Recognition of a DUF3842 family protein by a nanobody

A surface that mixes charged and nonpolar groups sets a binder two tasks at once: it must cover the hydrocarbon while replacing the hydrogen bonds that polar groups give up on leaving water. The site considered here, formed from helices and loops of a DUF3842 family protein from Bacillota, is such a surface. All structures and outcomes below are computed from modelled interfaces, and none is measured.

The target sequence, possibly one domain of the protein, is: MMITVIDGMGGGLGVKIVSELKKRYASQIKILALGTNSTATAAMKKAGADFAATGENPVVVNCKKATLILGPIAIITPDGLMGEITPRMAEAITLSDAKKILLPSDRCNIDVVSTPRLLNMTELIKELVDRVGEELV

The starting nanobody, of 119 residues, is: QVQLVESGGGLVQAGGSLRLSCAASGSLPRLNIMGWYRQAPGKQRELVAAISVSGLTRYADSVKGRFTISRDNAKNTVYLQMNSLKPGDTAVYYCNLLNVSSSGQRNYWGQGTQVTVSS

In silico complex, binder last:
């Protein structure tokens, strides 16, 4: 199963997602990392992504074929990730048939993961990766 | 607050055509996706077609090649041209606007328009 991870800026969140996915599901999955910039892309590739690409057009093209998209909620937010998410990127991700499992941001009091609780980012990533396991069956 | 007004539904024979329109008004977000969902009695509401402000489109497999979605951004209006209609296309068609904002995503729905395709 191909899992798409989208991130930008320094790629820190994407790296944690990629690392935890590979730790748990290794040979069951392949990971496509899509970075808004080359720093994020390279970081996710180093973390274990099987394929990686940078920029708007790779996001538009690959989201059409995606089945599962992971990342921060900012990837569907207009001008998210300090403006690195272009409007066309956000549109392509939102239009995709893929299921989106996204991590929350400080700008939203409603948790996209739908579990109202006081969790740190490490716990949120583990929960996200648990939900990925539900899609592998 | 967004309001959606649909028009263009009705009764048509199989093989015929209809054009649906939906005008959006109110406080529209710059980034939005407009489209059409349909629901037949006893079935779940399903996507028919959607189009982004920049023109990216998505179609249900069952309507590809027969239906065309387009939009006029100046009028905030979306159109669904439905050709080669089949009895299985009979449903209530709902206009949808998906607001993409810094506070998340929200759907806005029209009241629906009936499309009936007789054999």
């Amino acid at each position: 199963m191909m899992i798409t991870v989208i991130d930008g800026m320094g790629g820190g969140l994407g790296v944690k997602i990629v690392s935890e996915l590979k730790k748990r599901y290794a040979s069951q999955i392949k990971i496509l990392a899509l970075g808004t910039n080359s720093t994020a892309t390279a970081a996710m590739k180093k973390a274990g992504a099987d394929f990686a690409a940078t920029g708007e057009n790779p996001v538009v093209v690959n989201c059409k074929k995606a089945t599962l998209i992971l990342g921060p909620i900012a990837i569907i937010t207009p001008d998210g990730l300090m403006g690195e998410i272009t409007p066309r990127m956000a549109e392509a991700i939102t239009l995709s048939d893929a299921k989106k499992i996204l991590l929350p941001s400080d700008r939203c009091n409603i948790d996209v993961v739908s579990t109202p609780r006081l969790l740190n980012m490490t716990e949120l990533i583990k929960e996200l990766v648990d939900r990925v396991g539900e899609e592998l069956v | 607050q967004v309001q959606l007004v649909e028009s263009g539904g009705g009764l048509v024979q199989a093989g015929g055509s209809l054009r649906l329109s939906c005008a959006a008004s109110g406080s529209l977000p710059r980034l939005n996706i407009m489209g059409w969902y349909r629901q037949a009695p006893g079935k779940q509401r399903e996507l028919v077609a959607a189009i982004s402000v920049s023109g990216l489109t998505r179609y249900a497999d069952s309507v590809k090649g027969r239906f065309t979605i387009s939009r006029d951004n100046a009028k905030n209006t979306v159109y669904l041209q439905m050709n080669s209609l089949k009895p299985g296309d009979t449903a209530v068609y709902y206009c949808n606007l998906l607001n993409v904002s810094s506070s998340g995503q929200r759907n806005y729905w029209g009241q629906g328009t009936q499309v009936t395709v007789s054999s």

Numbering runs sequentially along each chain and follows no antibody scheme. The nanobody meets the target through its three variable loops: CDR1 (including Leu31 and Ile33), CDR2 (including Ser52 to Arg58) and CDR3 (including Leu98 to Gln105). Each trial mutates the working design, the best nanobody so far, and is judged against it.

Trial 1 changes arginine 58 to tryptophan and serine 101 to leucine, and predicted binding deteriorates sharply. Arg58 forms a salt bridge with target Asp97, lies against target Leu95 and hydrogen-bonds to its backbone, whereas Ser101 only grazes target Pro78. The variant has no reliable modelled pose, so its contacts are unknown, but a neutral indole cannot replace the charge pair.

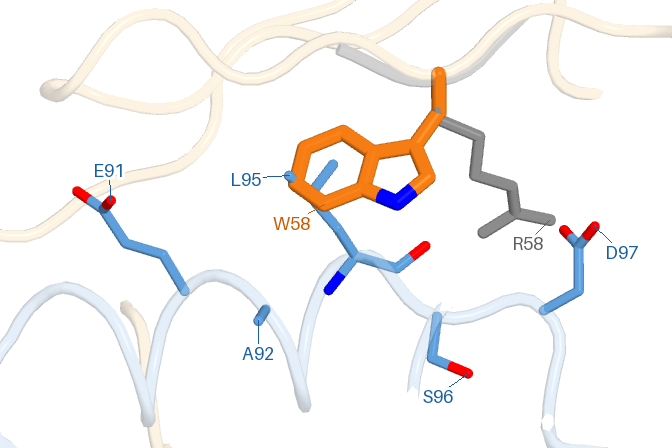
Arginine 58 to tryptophan, overlaid on the earlier pose near target Leu95 and Asp97, with the old side chain gray, the new one orange and target residues blue. In every panel, a dashed line is a polar contact in that particular model; the description keeps to bonds found in a majority of the models.

In trial 2, the variant with leucine 31 to serine, isoleucine 33 to lysine and serine 52 to tyrosine is predicted to bind far more weakly. Leu31 rests on target Pro78, Pro87 and Glu91, Ile33 covers target Thr94 and Leu95, and Ser52 hydrogen-bonds to Glu91. No dependable pose emerges. Making two nonpolar contacts polar while enlarging a small donor offers several possible causes.

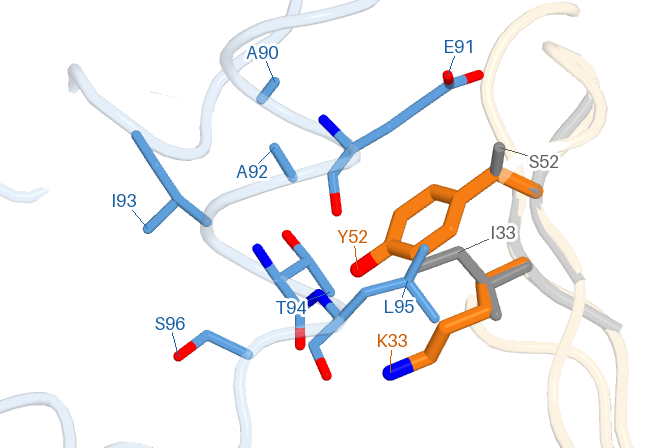
Serine 52 to tyrosine and isoleucine 33 to lysine, overlaid near target Glu91, Thr94 and Leu95.

Trial 3, arginine 30 to phenylalanine, leucine 31 to methionine and leucine 56 to alanine, brings a large loss in predicted affinity. Arg30 lightly touches target Pro78 and Asp79, and Leu56 lies across target Arg88, Glu91 and Ala92. The variant cannot be placed with confidence. Alanine would cover less of that helix, though the CDR1 mutations may also contribute.

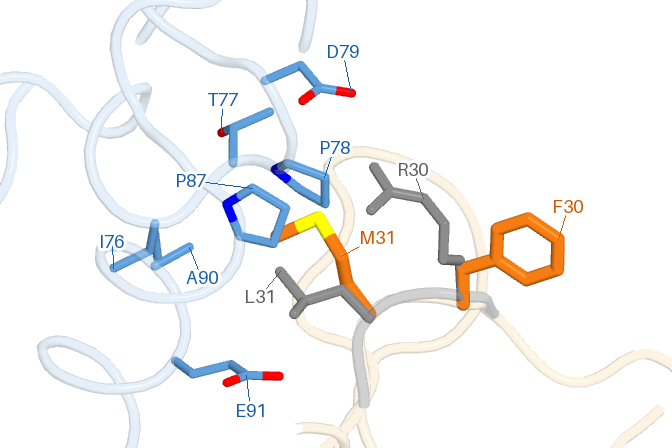
Leucine 31 to methionine and arginine 30 to phenylalanine, overlaid near target Pro78, Asp79 and Pro87.

Trial 4 combines serine 54 to leucine, arginine 58 to lysine and leucine 98 to phenylalanine, and computed binding falls steeply. Ser54 hydrogen-bonds to target Arg88 and Glu91, and Leu98 sits against target Thr94. The pose becomes uncertain. Leucine has no hydroxyl, and lysine, although positive, may not reach both target Asp97 and the Leu95 backbone as a broad guanidinium group does.

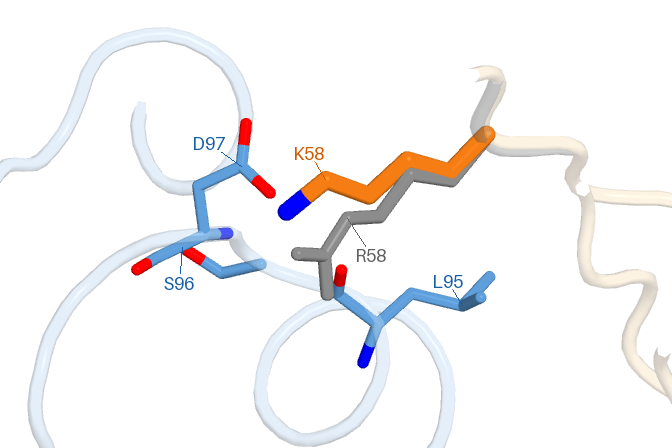
Arginine 58 to lysine, overlaid near target Leu95, Ser96 and Asp97.

The trial 5 variant, leucine 56 to tyrosine with arginine 58 to asparagine, is expected to bind much more weakly, and it finds no clear pose. Asparagine is too short and lacks the charge to copy the bridge to target Asp97, while tyrosine may crowd the helix where Leu56 rests.

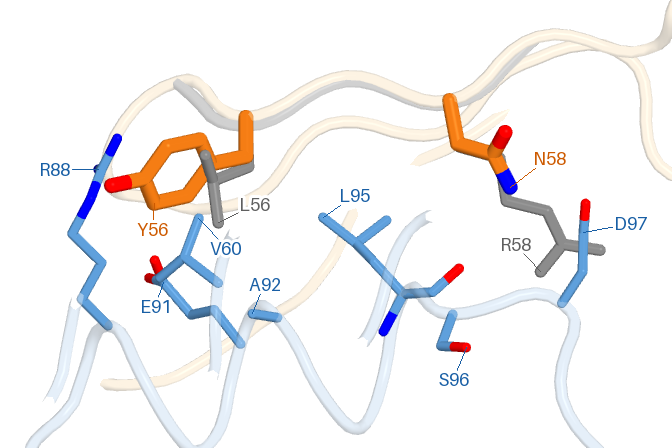
Leucine 56 to tyrosine and arginine 58 to asparagine, overlaid near target Arg88, Ala92 and Asp97.

For trial 6, serine 54 to lysine and serine 101 to aspartate, the prediction is a large loss in affinity, without a trustworthy pose. Lysine might seem a partner for target Glu91, but Ser54 also bonds to the positive Arg88. A short, neutral hydroxyl plausibly serves both better, although the new charge near target Pro78 cannot be excluded as a cause.

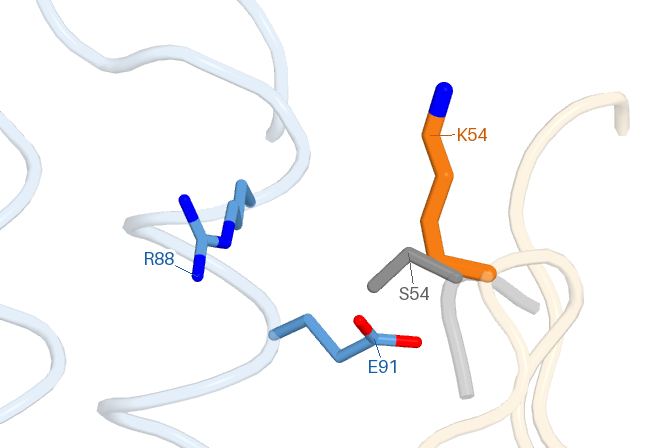
Serine 54 to lysine, with target Arg88 and Glu91.

With proline 29 to phenylalanine and glutamine 105 to proline in trial 7, predicted binding deteriorates greatly. Pro29 has no lasting target contact, while Gln105 hydrogen-bonds to target Thr94. The modelled arrangement is unreliable. Proline cannot reproduce that side-chain bond, and removing one proline while adding another may reshape both loops.

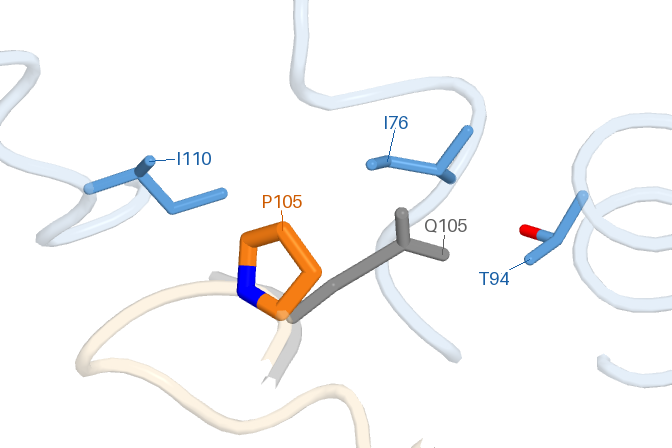
Glutamine 105 to proline, with target Ile76, Thr94 and Ile110.

In trial 8, the variant with valine 53 to arginine and asparagine 99 to glutamine is predicted to bind more strongly. The backbone of Val53 hydrogen-bonds to target Glu91, whereas Arg53 only brushes it, and the backbone bond from Ser54 to Glu91 also disappears. Position 99 has no persistent contact in either form. A positive charge near the glutamate may help, but the contacts do not explain the gain. Both mutations enter the working design.

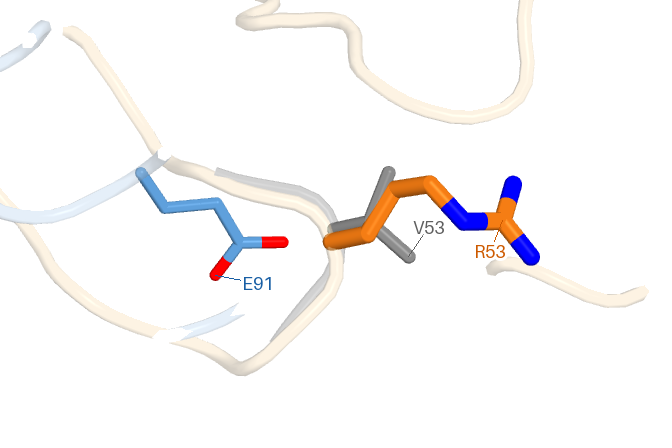
Valine 53 to arginine, with target Glu91.

Trial 9, proline 29 to leucine, threonine 57 to tyrosine and serine 102 to alanine, brings a gain in predicted affinity. Position 29 still makes no regular contact, and Tyr57 skims target Leu95 as threonine does. Ala102 adds a light touch on target Ile73 to the existing one on Thr77. Elsewhere, Leu31 gains packing on target Thr94, Ser54 recovers its backbone bond to Glu91, and Leu56 loses contact with Leu95. This suggests a small resettling of the loops, attributable to no single mutation. All three are carried forward.

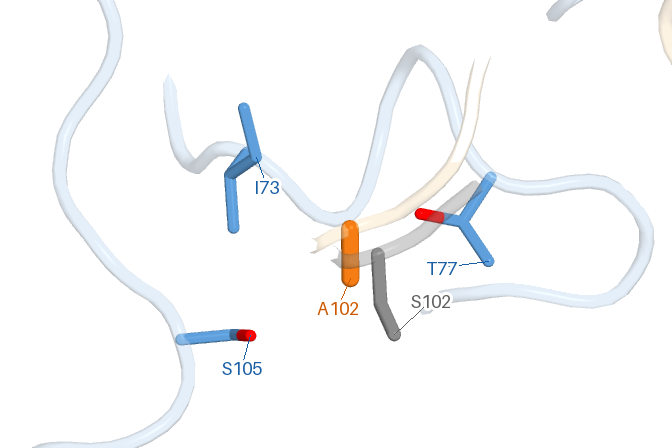
Serine 102 to alanine, with target Ile73, Thr77 and Ser105.

Trial 10 introduces arginine 30 to tryptophan, serine 54 to isoleucine and valine 100 to alanine, and modelled binding worsens markedly. In the working design, Arg30 now forms a salt bridge with target Asp79, Val100 rests on target Ile76, and Ser54 bonds to Arg88 and Glu91 through both backbone and side chain. No firm pose results, perhaps because a charge, a hydroxyl and some nonpolar surface are all removed together.

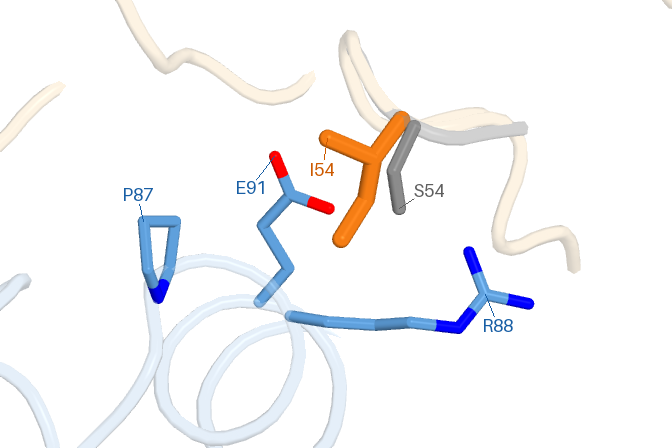
Serine 54 to isoleucine, overlaid near target Pro87, Arg88 and Glu91.

The trial 11 variant, serine 54 to asparagine with leucine 98 to isoleucine, is expected to bind far more weakly, and its placement is unresolved. Leu98 now scarcely meets target Thr94. Asparagine can donate and accept hydrogen bonds, so position 54 may require small size as well as polarity, unless the altered branching at 98 is responsible.

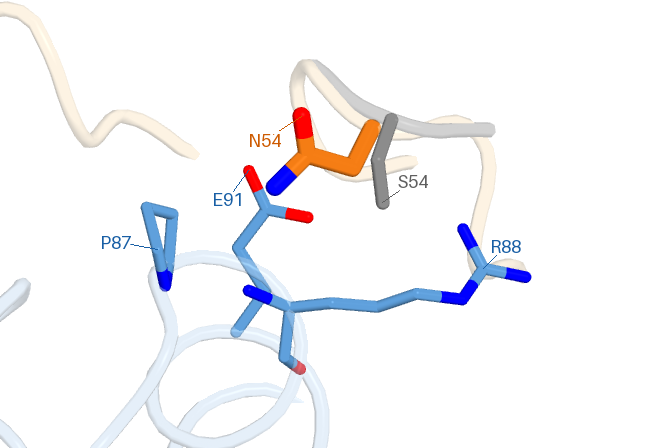
Serine 54 to asparagine, overlaid near target Pro87, Arg88 and Glu91.

For trial 12, isoleucine 33 to proline and leucine 98 to methionine, a large loss in affinity is predicted, with no credible pose. Ile33 presses against target Leu95. Proline offers less reach and no backbone NH, so it could disturb both that contact and the end of CDR1. The effect of Met98 is not separable.

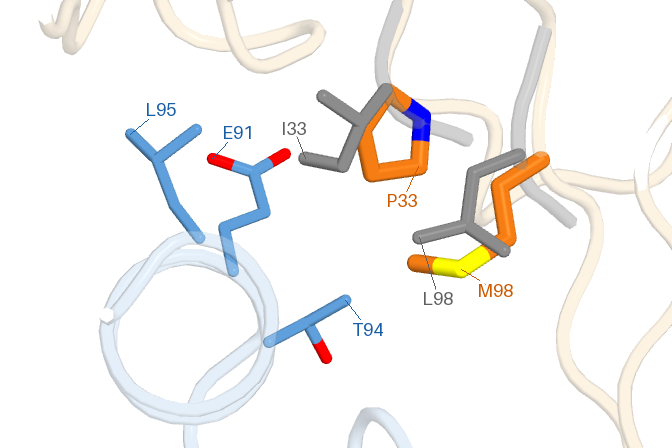
Isoleucine 33 to proline and leucine 98 to methionine, overlaid near target Thr94 and Leu95.

Trial 13 pairs serine 52 to lysine with arginine 58 to tryptophan, and predicted binding drops sharply. The bond from Ser52 to target Glu91 and the bridge from Arg58 to Asp97 are both at stake, and the variant settles into no definite pose. Lysine complements glutamate in charge but, like tyrosine earlier, may be too large for the serine's place.

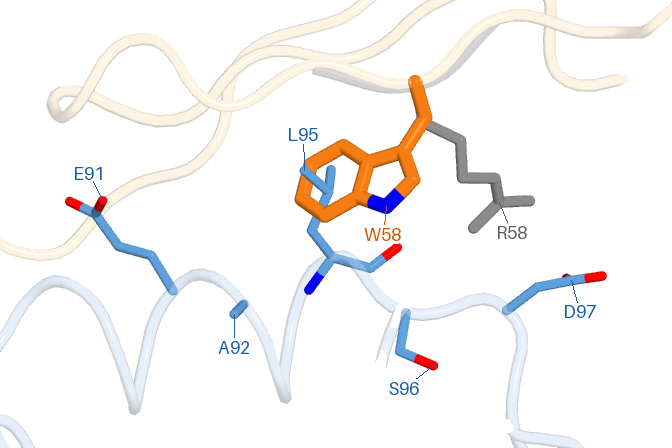
Arginine 58 to tryptophan, overlaid near target Glu91, Leu95 and Asp97.

In trial 14, the variant with leucine 29 to phenylalanine and tyrosine 57 back to threonine is predicted to bind much more weakly. Position 29 stays out of steady contact, and Thr57 grazes target Leu95 just as Tyr57 does, so the contacts leave the loss unexplained. Phe29 also appears in trial 7, which hints at an effect on loop shape without isolating it.

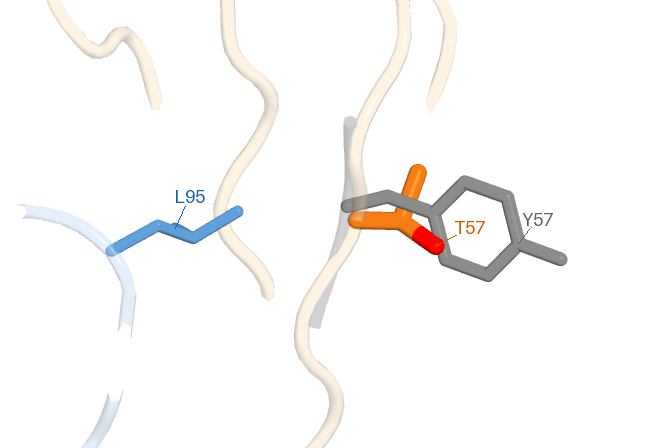
Tyrosine 57 to threonine, with target Leu95.

Trial 15, alanine 50 to tyrosine, leucine 56 to glutamate and alanine 102 to tryptophan, is expected to cost a great deal of affinity. Ala50 just reaches target Leu95, and Ala102 just reaches Ile73 and Thr77. No convincing pose is found. Large rings may not fit these margins, and glutamate would replace the packing of Leu56 with a like charge beside target Glu91.

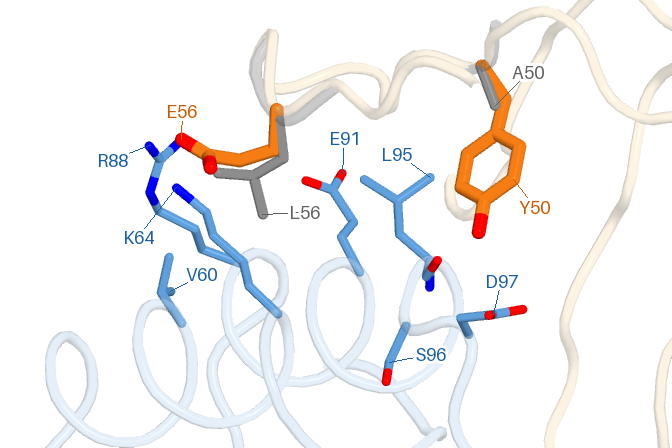
Leucine 56 to glutamate and alanine 50 to tyrosine, overlaid near target Arg88, Glu91 and Leu95.

Under serine 54 to aspartate and leucine 56 to tyrosine in trial 16, computed binding deteriorates heavily and the pose is indeterminate. Both original residues address target Arg88 and Glu91. Aspartate could attract the arginine but would repel the glutamate, and tyrosine again adds bulk against the helix.

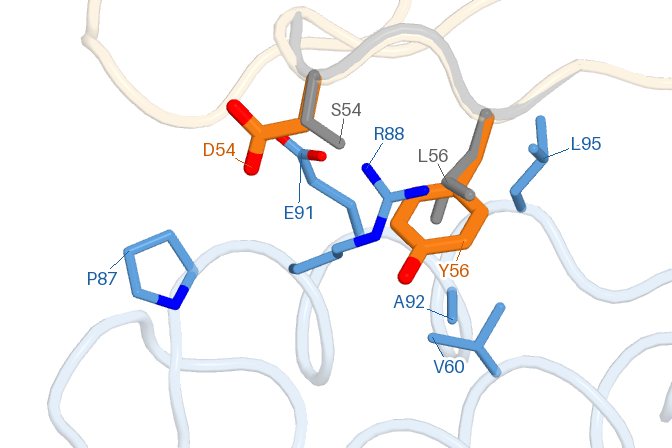
Leucine 56 to tyrosine and serine 54 to aspartate, overlaid near target Arg88, Glu91 and Ala92.

The trial 17 variant, with arginine 30 to lysine, arginine 53 to tyrosine and serine 54 to aspartate, is expected to bind far more weakly and has no secure pose. Lysine retains the charge that pairs Arg30 with target Asp79. The other two mutations remove a positive charge and add a negative one near target Glu91, a plausible source of the loss.

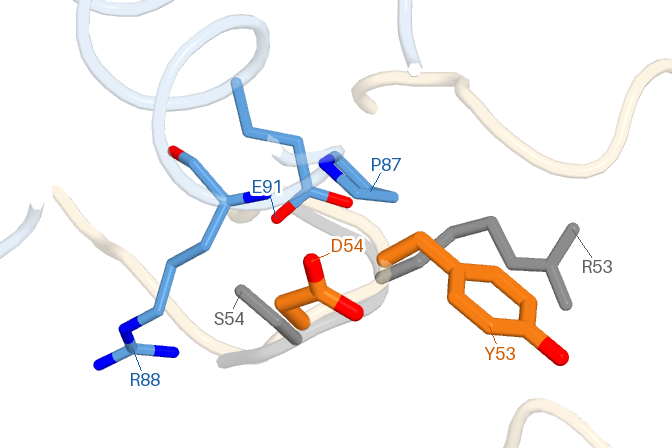
Serine 54 to aspartate and arginine 53 to tyrosine, overlaid near target Pro87, Arg88 and Glu91.

The best design overall comes from trial 9 and carries Leu29, Arg53, Tyr57, Gln99 and Ala102. Its predicted binding is far better than that of the starting nanobody, and its interface is modelled with moderate confidence.

The final sequence is: QVQLVESGGGLVQAGGSLRLSCAASGSLLRLNIMGWYRQAPGKQRELVAAISRSGLYRYADSVKGRFTISRDNAKNTVYLQMNSLKPGDTAVYYCNLLQVSASGQRNYWGQGTQVTVSS

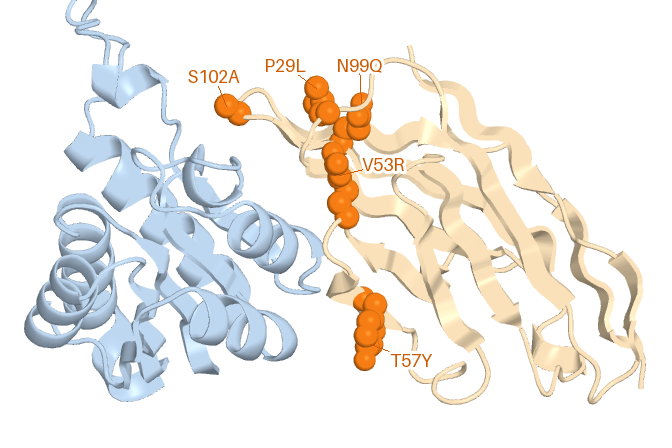
The final complex, with the target pale blue, the nanobody pale orange and side chains that differ from the start as orange spheres.

For this target, the predictions favor small hydroxyl side chains at the centre: nanobody Ser52 bonding to target Glu91, and Ser54 to both Arg88 and Glu91. Around them they favor aliphatic packing, with Leu56 on target Arg88, Glu91 and Ala92, Leu31 on Pro78, Ala90 and Thr94, Ile33 on Leu95, and Val100 on Ile76. Arginines suit the acidic loops, Arg30 pairing with target Asp79 and Arg58 with Asp97 while also bonding to the Leu95 backbone.

The predictions disfavor larger or charged groups at 52 and 54, replacement of either bridging arginine, and smaller, charged or aromatic substitutes for the packing residues. Every trial makes several mutations, so these preferences are inferred from combinations. The predicted gains come from peripheral positions, with the side chains that carry the interface left in place.